Mutating a minibinder against a methyltransferase type 11 domain-containing protein

The target is a methyltransferase type 11 domain-containing protein from the Nitrospinae/Tectomicrobia group.

Target sequence: MARILDVGSGWKQLPGAVRVDIRPQTKPHVCADLDVDRRKVRHFPFRDDAFDEVHALQVVDHFRNIVPVMEEIHRVAKPGARFVLTVAHVSSIYSWSDPVHHLHPTSRTFISFTDHPTRGGAYTRPLFRQRAFRFVFGRSLISLIPRLICLFSPWAYEKHFCWMFPANDMRFEFEVLK

Starting minibinder: MSAAERKKIKEAIEAFLNIVIEIAEAMIKELEKRLKKLDGDDNEDERERLENQIEEAKEIIDDATDMLKEVAKQ

Predicted complex (target, then binder):
Amino acid sequence: MARILDVGSGWKQLPGAVRVDIRPQTKPHVCADLDVDRRKVRHFPFRDDAFDEVHALQVVDHFRNIVPVMEEIHRVAKPGARFVLTVAHVSSIYSWSDPVHHLHPTSRTFISFTDHPTRGGAYTRPLFRQRAFRFVFGRSLISLIPRLICLFSPWAYEKHFCWMFPANDMRFEFEVLK
Amino acid sequence: MSAAERKKIKEAIEAFLNIVIEIAEAMIKELEKRLKKLDGDDNEDERERLENQIEEAKEIIDDATDMLKEVAKQ
């Protein structure tokens, strides 16, 4: 049975997952502050290669420095583990409405953590391989426009149209490389 | 807003939704052609990407179709 880590789980309960959150009122399995200083490594309270899946859903934009968090996710995940990341897109009002958001990401923000041939490994060694990506839109009438644009080209959407037709979120699927 | 103005808005929304469906259907046909031309197991990532695009286009059609049904009720 796959072991799943849910980083910054909040109030939602991913079935079968080990839940980590700083807030004890959300009743996580582990209550910990995962927002670590760069020089304080190994701060996730888990052993190496412990999880088959890691989910960081709507959480990474709260970290003051995502580099040590991404390194710790990589450490606690098994080789080949599935890492799912969701986060508000830079064009989304939700990216800017929370006073504790420190990151306003684009589709390219996390490339530096991957094995991308020209942009990967900028701040770390390559930690991940990107397996999937999509923008997440609402289901309103007007949302059909950016959904069609993205069907032709996600790059064209983000470069030319995202400020007129914002995305709500982005969803990344990574494979852990070790 | 007058009844005549509401009717014109309804008709415009219906026309837009039908155009969305037509574009998405044309896109599915093009993506299916590309998928059929893809050879070998070495193209597994590209095959999955095309399959996901086709699924997304079908979801667009489904949502636009549901919206047409809702607009028709007014």

Every structure and binding outcome here comes from computation, not experiment.

What does M27->W do in the binder's first helix? It is computed to be neutral. Methionine rests against target L151 and F152, and tryptophan reaches the same pair, so the extra bulk seems tolerated but unrewarded. The starting design remains the parent sequence, the best so far and the basis for the next variant.

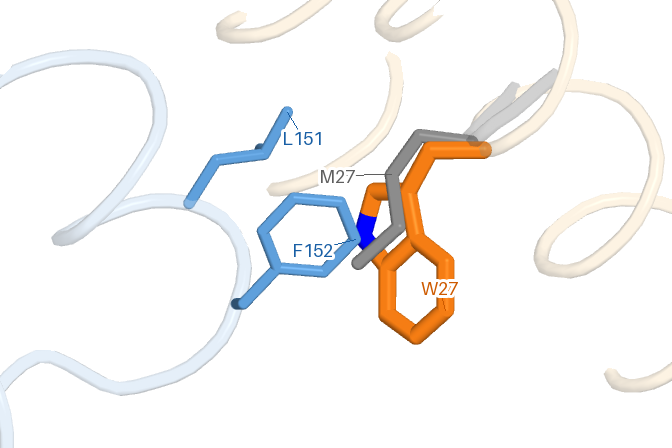
M27->W beside target L151 and F152, with the old side chain gray, the new one orange and target residues blue. Only one of the repeated predictions is pictured each time, with dashes for its possible hydrogen bonds; the text counts only contacts that most of the models share.

How does D63->G fare in the second helix? This mutation is computed to be unfavorable and is dropped. Aspartate forms salt bridges with target R139 and R147, whereas the glycine variant has no reliably predicted binding arrangement. Losing the negative charge is a likely cause, though glycine also tends to destabilize helices.

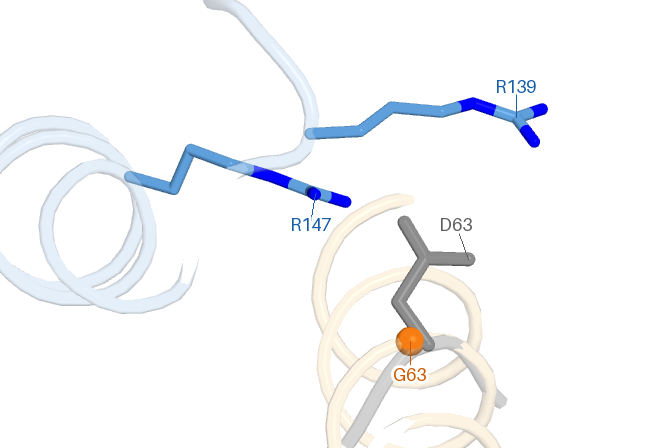
D63->G with target R139 and R147.

What about A57->I, on the same helix? The change is computed to be unfavorable, so alanine stays. Its methyl group sits against target L151, and with isoleucine the complex can no longer be modelled with confidence. The space may be too tight for a branched side chain.

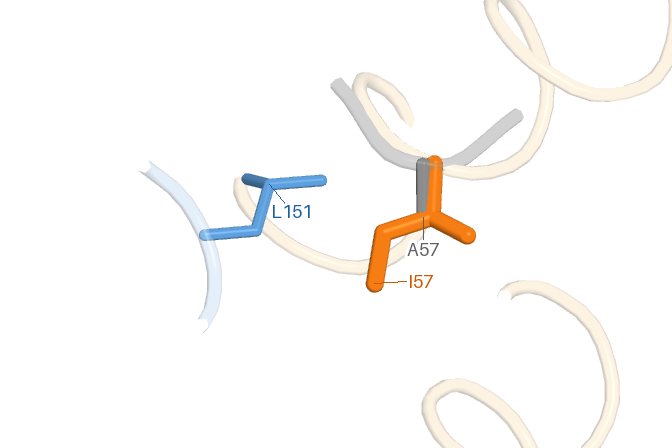
A57->I with target L151.

Does K29->A, in the first helix, make a difference? It is computed to be neutral. Neither lysine nor alanine keeps a consistent contact with the target, which probably explains why the charge is dispensable. The parent sequence stands.

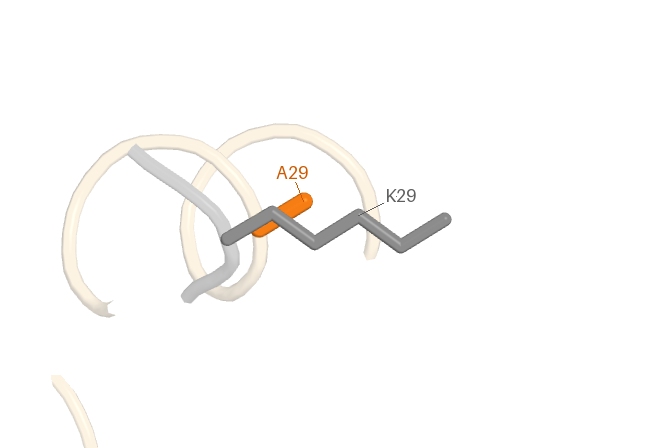
K29->A, with no target residue near enough to be drawn.

What follows from E56->D in the second helix? The computed effect is negligible, and glutamate is retained. Both acids only graze target L151. Elsewhere, binder V20 and I60 lose contact with target L148, at no evident cost.

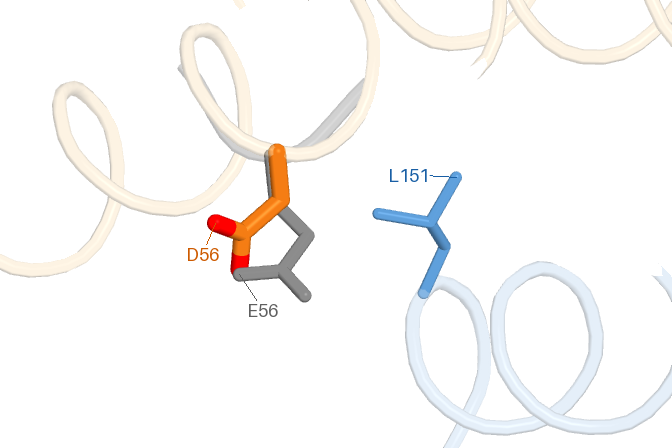
E56->D with target L151.

How does D45->Y compare with the parent sequence? It is computed to be about equal and is not adopted. Aspartate, in the second helix, forms a salt bridge with target R131, while tyrosine lies against that arginine. Packing by the ring may compensate for the lost charge pair.

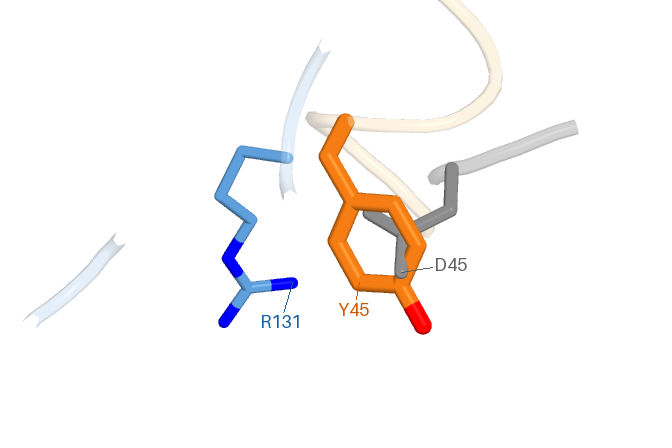
D45->Y with target R131.

And V20->Y, in the first helix? This variant is computed to be unfavorable and is set aside. Valine nestles against target L144 and L148, but tyrosine leaves the binder without a dependable placement. A large ring with a polar tip plausibly fits poorly against these leucines.

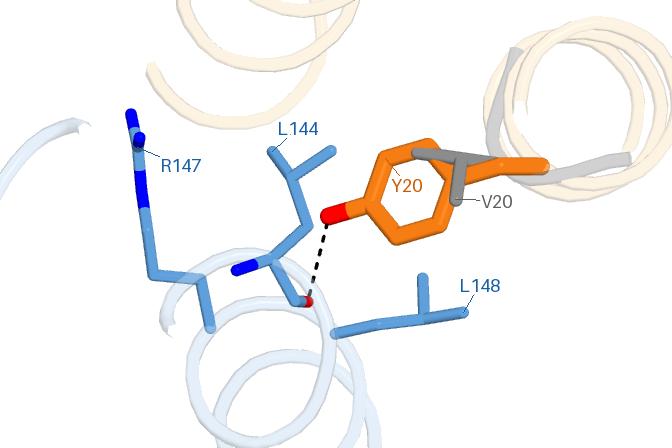
V20->Y with target L144, R147 and L148.

What happens with E48->R in the second helix? The charge reversal is computed to be favorable, and this variant becomes the parent sequence. Glutamate has no lasting target contact, and arginine lands near target R131. Like charges should repel, so these contacts do not explain the gain.

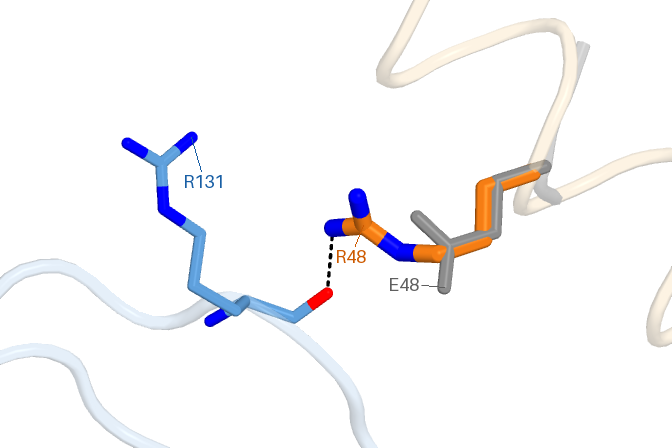
E48->R with target R131.

Where does M67->N, late in the second helix, leave the design? It is computed to be unfavorable, and methionine is kept. Methionine covers target S140, L141 and L144, whereas asparagine only brushes L141. A short polar amide is probably a poor partner for this largely hydrophobic patch.

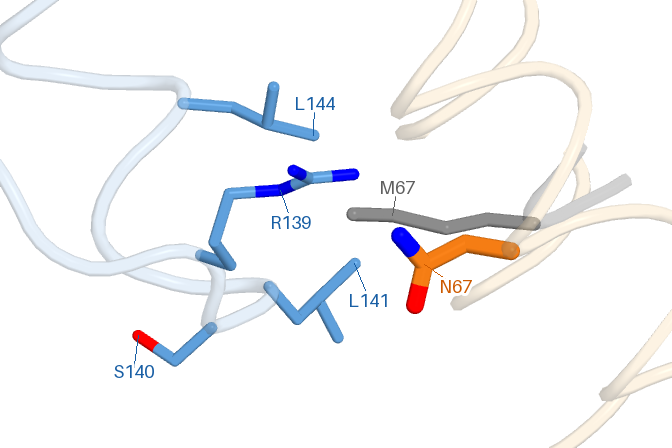
M67->N with target R139, S140, L141 and L144.

What does E56->R bring? The outcome is computed to be neutral, leaving the parent sequence as it is. Glutamate here makes only glancing contact with target R134 and L151. Arginine packs against R134 but also puts two positive charges together, and the effects may cancel.

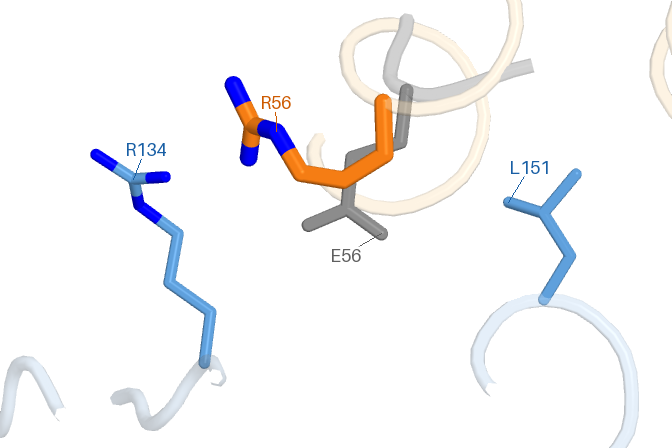
E56->R with target R134 and L151.

How does the first helix respond to M27->A? The mutation is computed to be favorable and joins R48 in the parent sequence. Methionine touches target L151 and F152, while alanine in this model touches just F152. Since tryptophan made no difference earlier, bulk appears unnecessary here. Alanine's strong preference for helices might help, but the contacts alone do not account for the improvement.

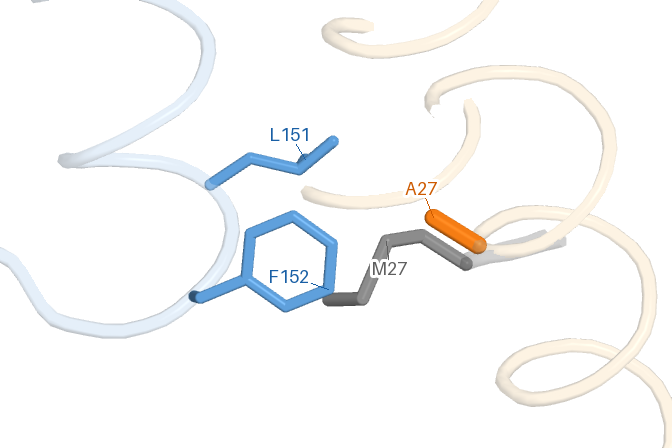
M27->A with target L151 and F152.

What comes of N52->Q in the second helix? It is computed to be favorable and is carried forward with R48 and A27. Asparagine has no regular partner on the target. Glutamine, one methylene longer, hydrogen bonds to the backbone of F133 in a target strand. Binder E56 also comes to pack against target R134, and binder E59 gains a salt bridge with it. The longer reach seems to secure this part of the helix along the strand.

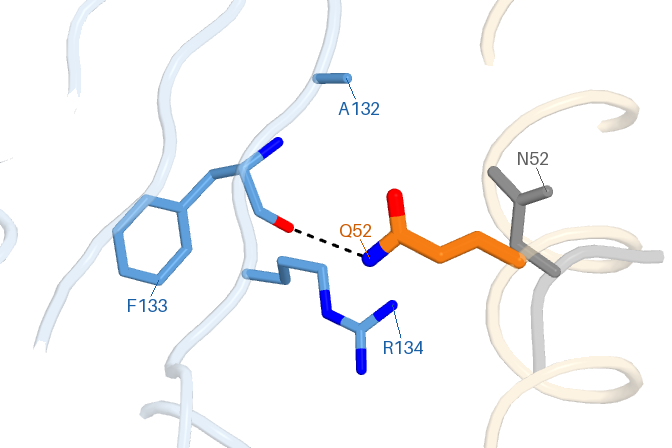
N52->Q with target A132, F133 and R134.

Does F16->Y, in the first helix, alter the prediction? It is computed to be neutral, so phenylalanine remains. Both rings pack against target L141, L144 and I145, and tyrosine adds a hydrogen bond to the L141 backbone. That bond may only repay the cost of taking the hydroxyl away from water.

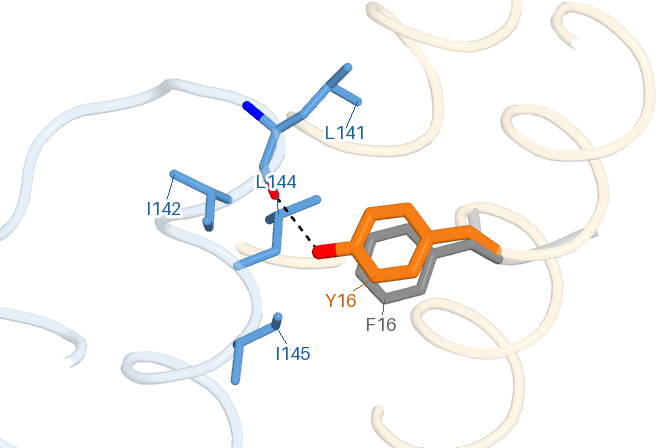
F16->Y with target L141, I142, L144 and I145.

What is the effect of M67->I? The variant is computed to be on a par with the parent sequence, which is retained. Isoleucine keeps methionine's contact with target L141 but gives up S140 and L144. Set beside the asparagine result, this suggests that hydrophobic packing on L141 matters more than covering the whole patch.

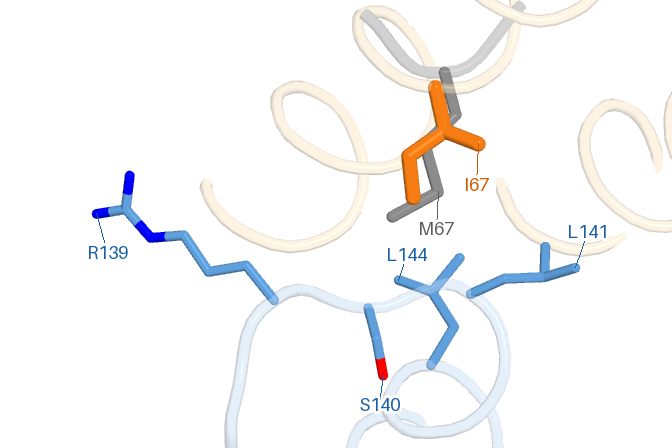
M67->I with target R139, S140, L141 and L144.

How does I13->F turn out in the first helix? It is computed to be strongly unfavorable and is discarded. Phenylalanine touches target L141 just as isoleucine does, but binder F16 loses its contact with target L144. The ring may disturb the packing of its neighbor a turn away, though that modest change hardly explains so large a penalty.

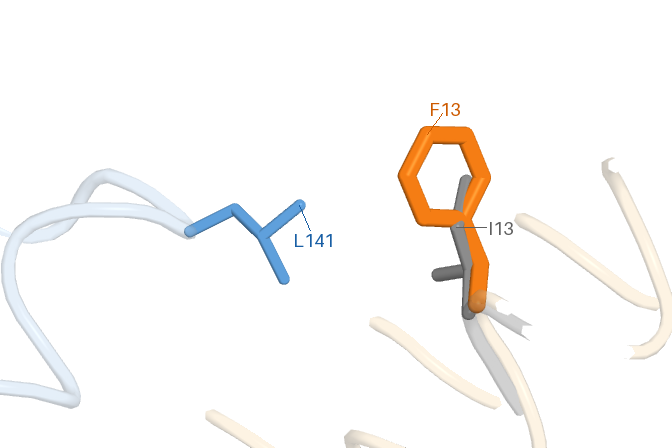
I13->F with target L141.

What does E59->D do in the second helix? It is computed to be neutral, and glutamate stays. The shorter acid gives up the salt bridge with target R134 and merely skims target R147. Binder E56 leaves R134 to pair with R147 and pack against target L151. Binder Q52 loses its hydrogen bond to target F133, while binder R48 gains one to the backbone of target R131. The polar contacts appear able to trade partners with little net effect.

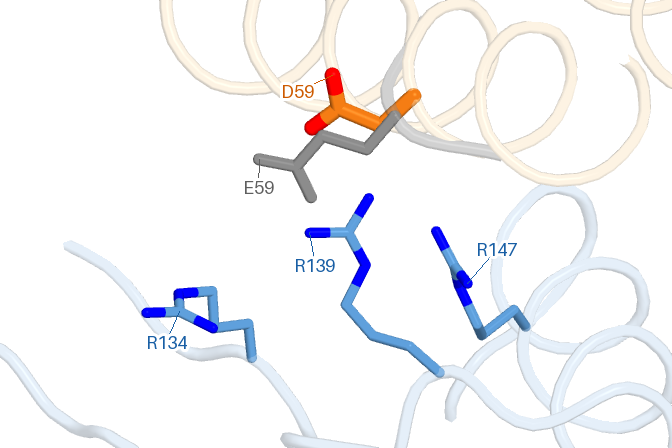
E59->D with target R134, R139 and R147.

The best design overall carries M27->A + E48->R + N52->Q. It is computed to be far more favorable than the start, and its interface is predicted with confidence.

Final minibinder: MSAAERKKIKEAIEAFLNIVIEIAEAAIKELEKRLKKLDGDDNEDERRRLEQQIEEAKEIIDDATDMLKEVAKQ

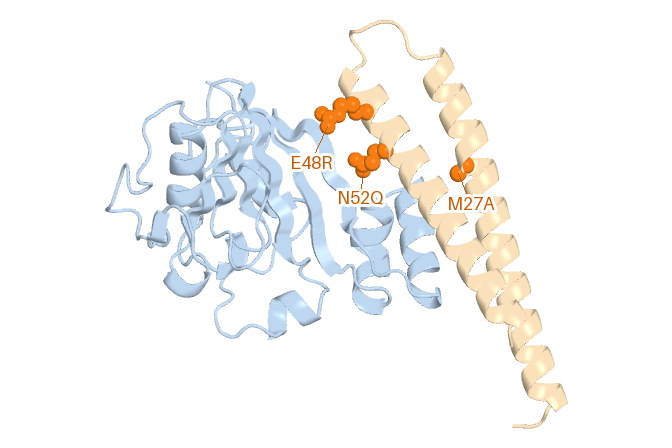
The whole final complex, with the target pale blue, the binder pale orange and the side chains that differ from the start as orange spheres.

In this complex, binder R48 forms a salt bridge with target E173, a possible reason for its benefit that was not apparent when it was introduced. Binder A27 touches both target L151 and F152, and binder Q53 hydrogen bonds to the L151 backbone.

So what does this target want from a binder? The predictions favor a closely fitted hydrophobic face against target L141, L144, I145, L148, L151 and F152. Binder I13, F16, L17, V20, I23, A27, A57, I60 and M67 supply it, although L17, I23 and I60 were never varied. The preferred side chains are aliphatic at 13 and 20, small at 27 and 57, aromatic at 16, and hydrophobic at 67, where methionine or isoleucine serves.

Around that face, the predictions favor aspartate at binder position 63 for target R139 and R147, glutamine at 52 to reach the target F133 backbone, and arginine at 48 near target E173. Binder D45 pairs with target R131, and binder E56 and E59 with target R134, but these positions accepted the substitutions tried. The changes predicted to weaken binding, and so to be avoided, are added bulk as in I13->F, V20->Y and A57->I, a short polar side chain as in M67->N, and removal of the acid as in D63->G.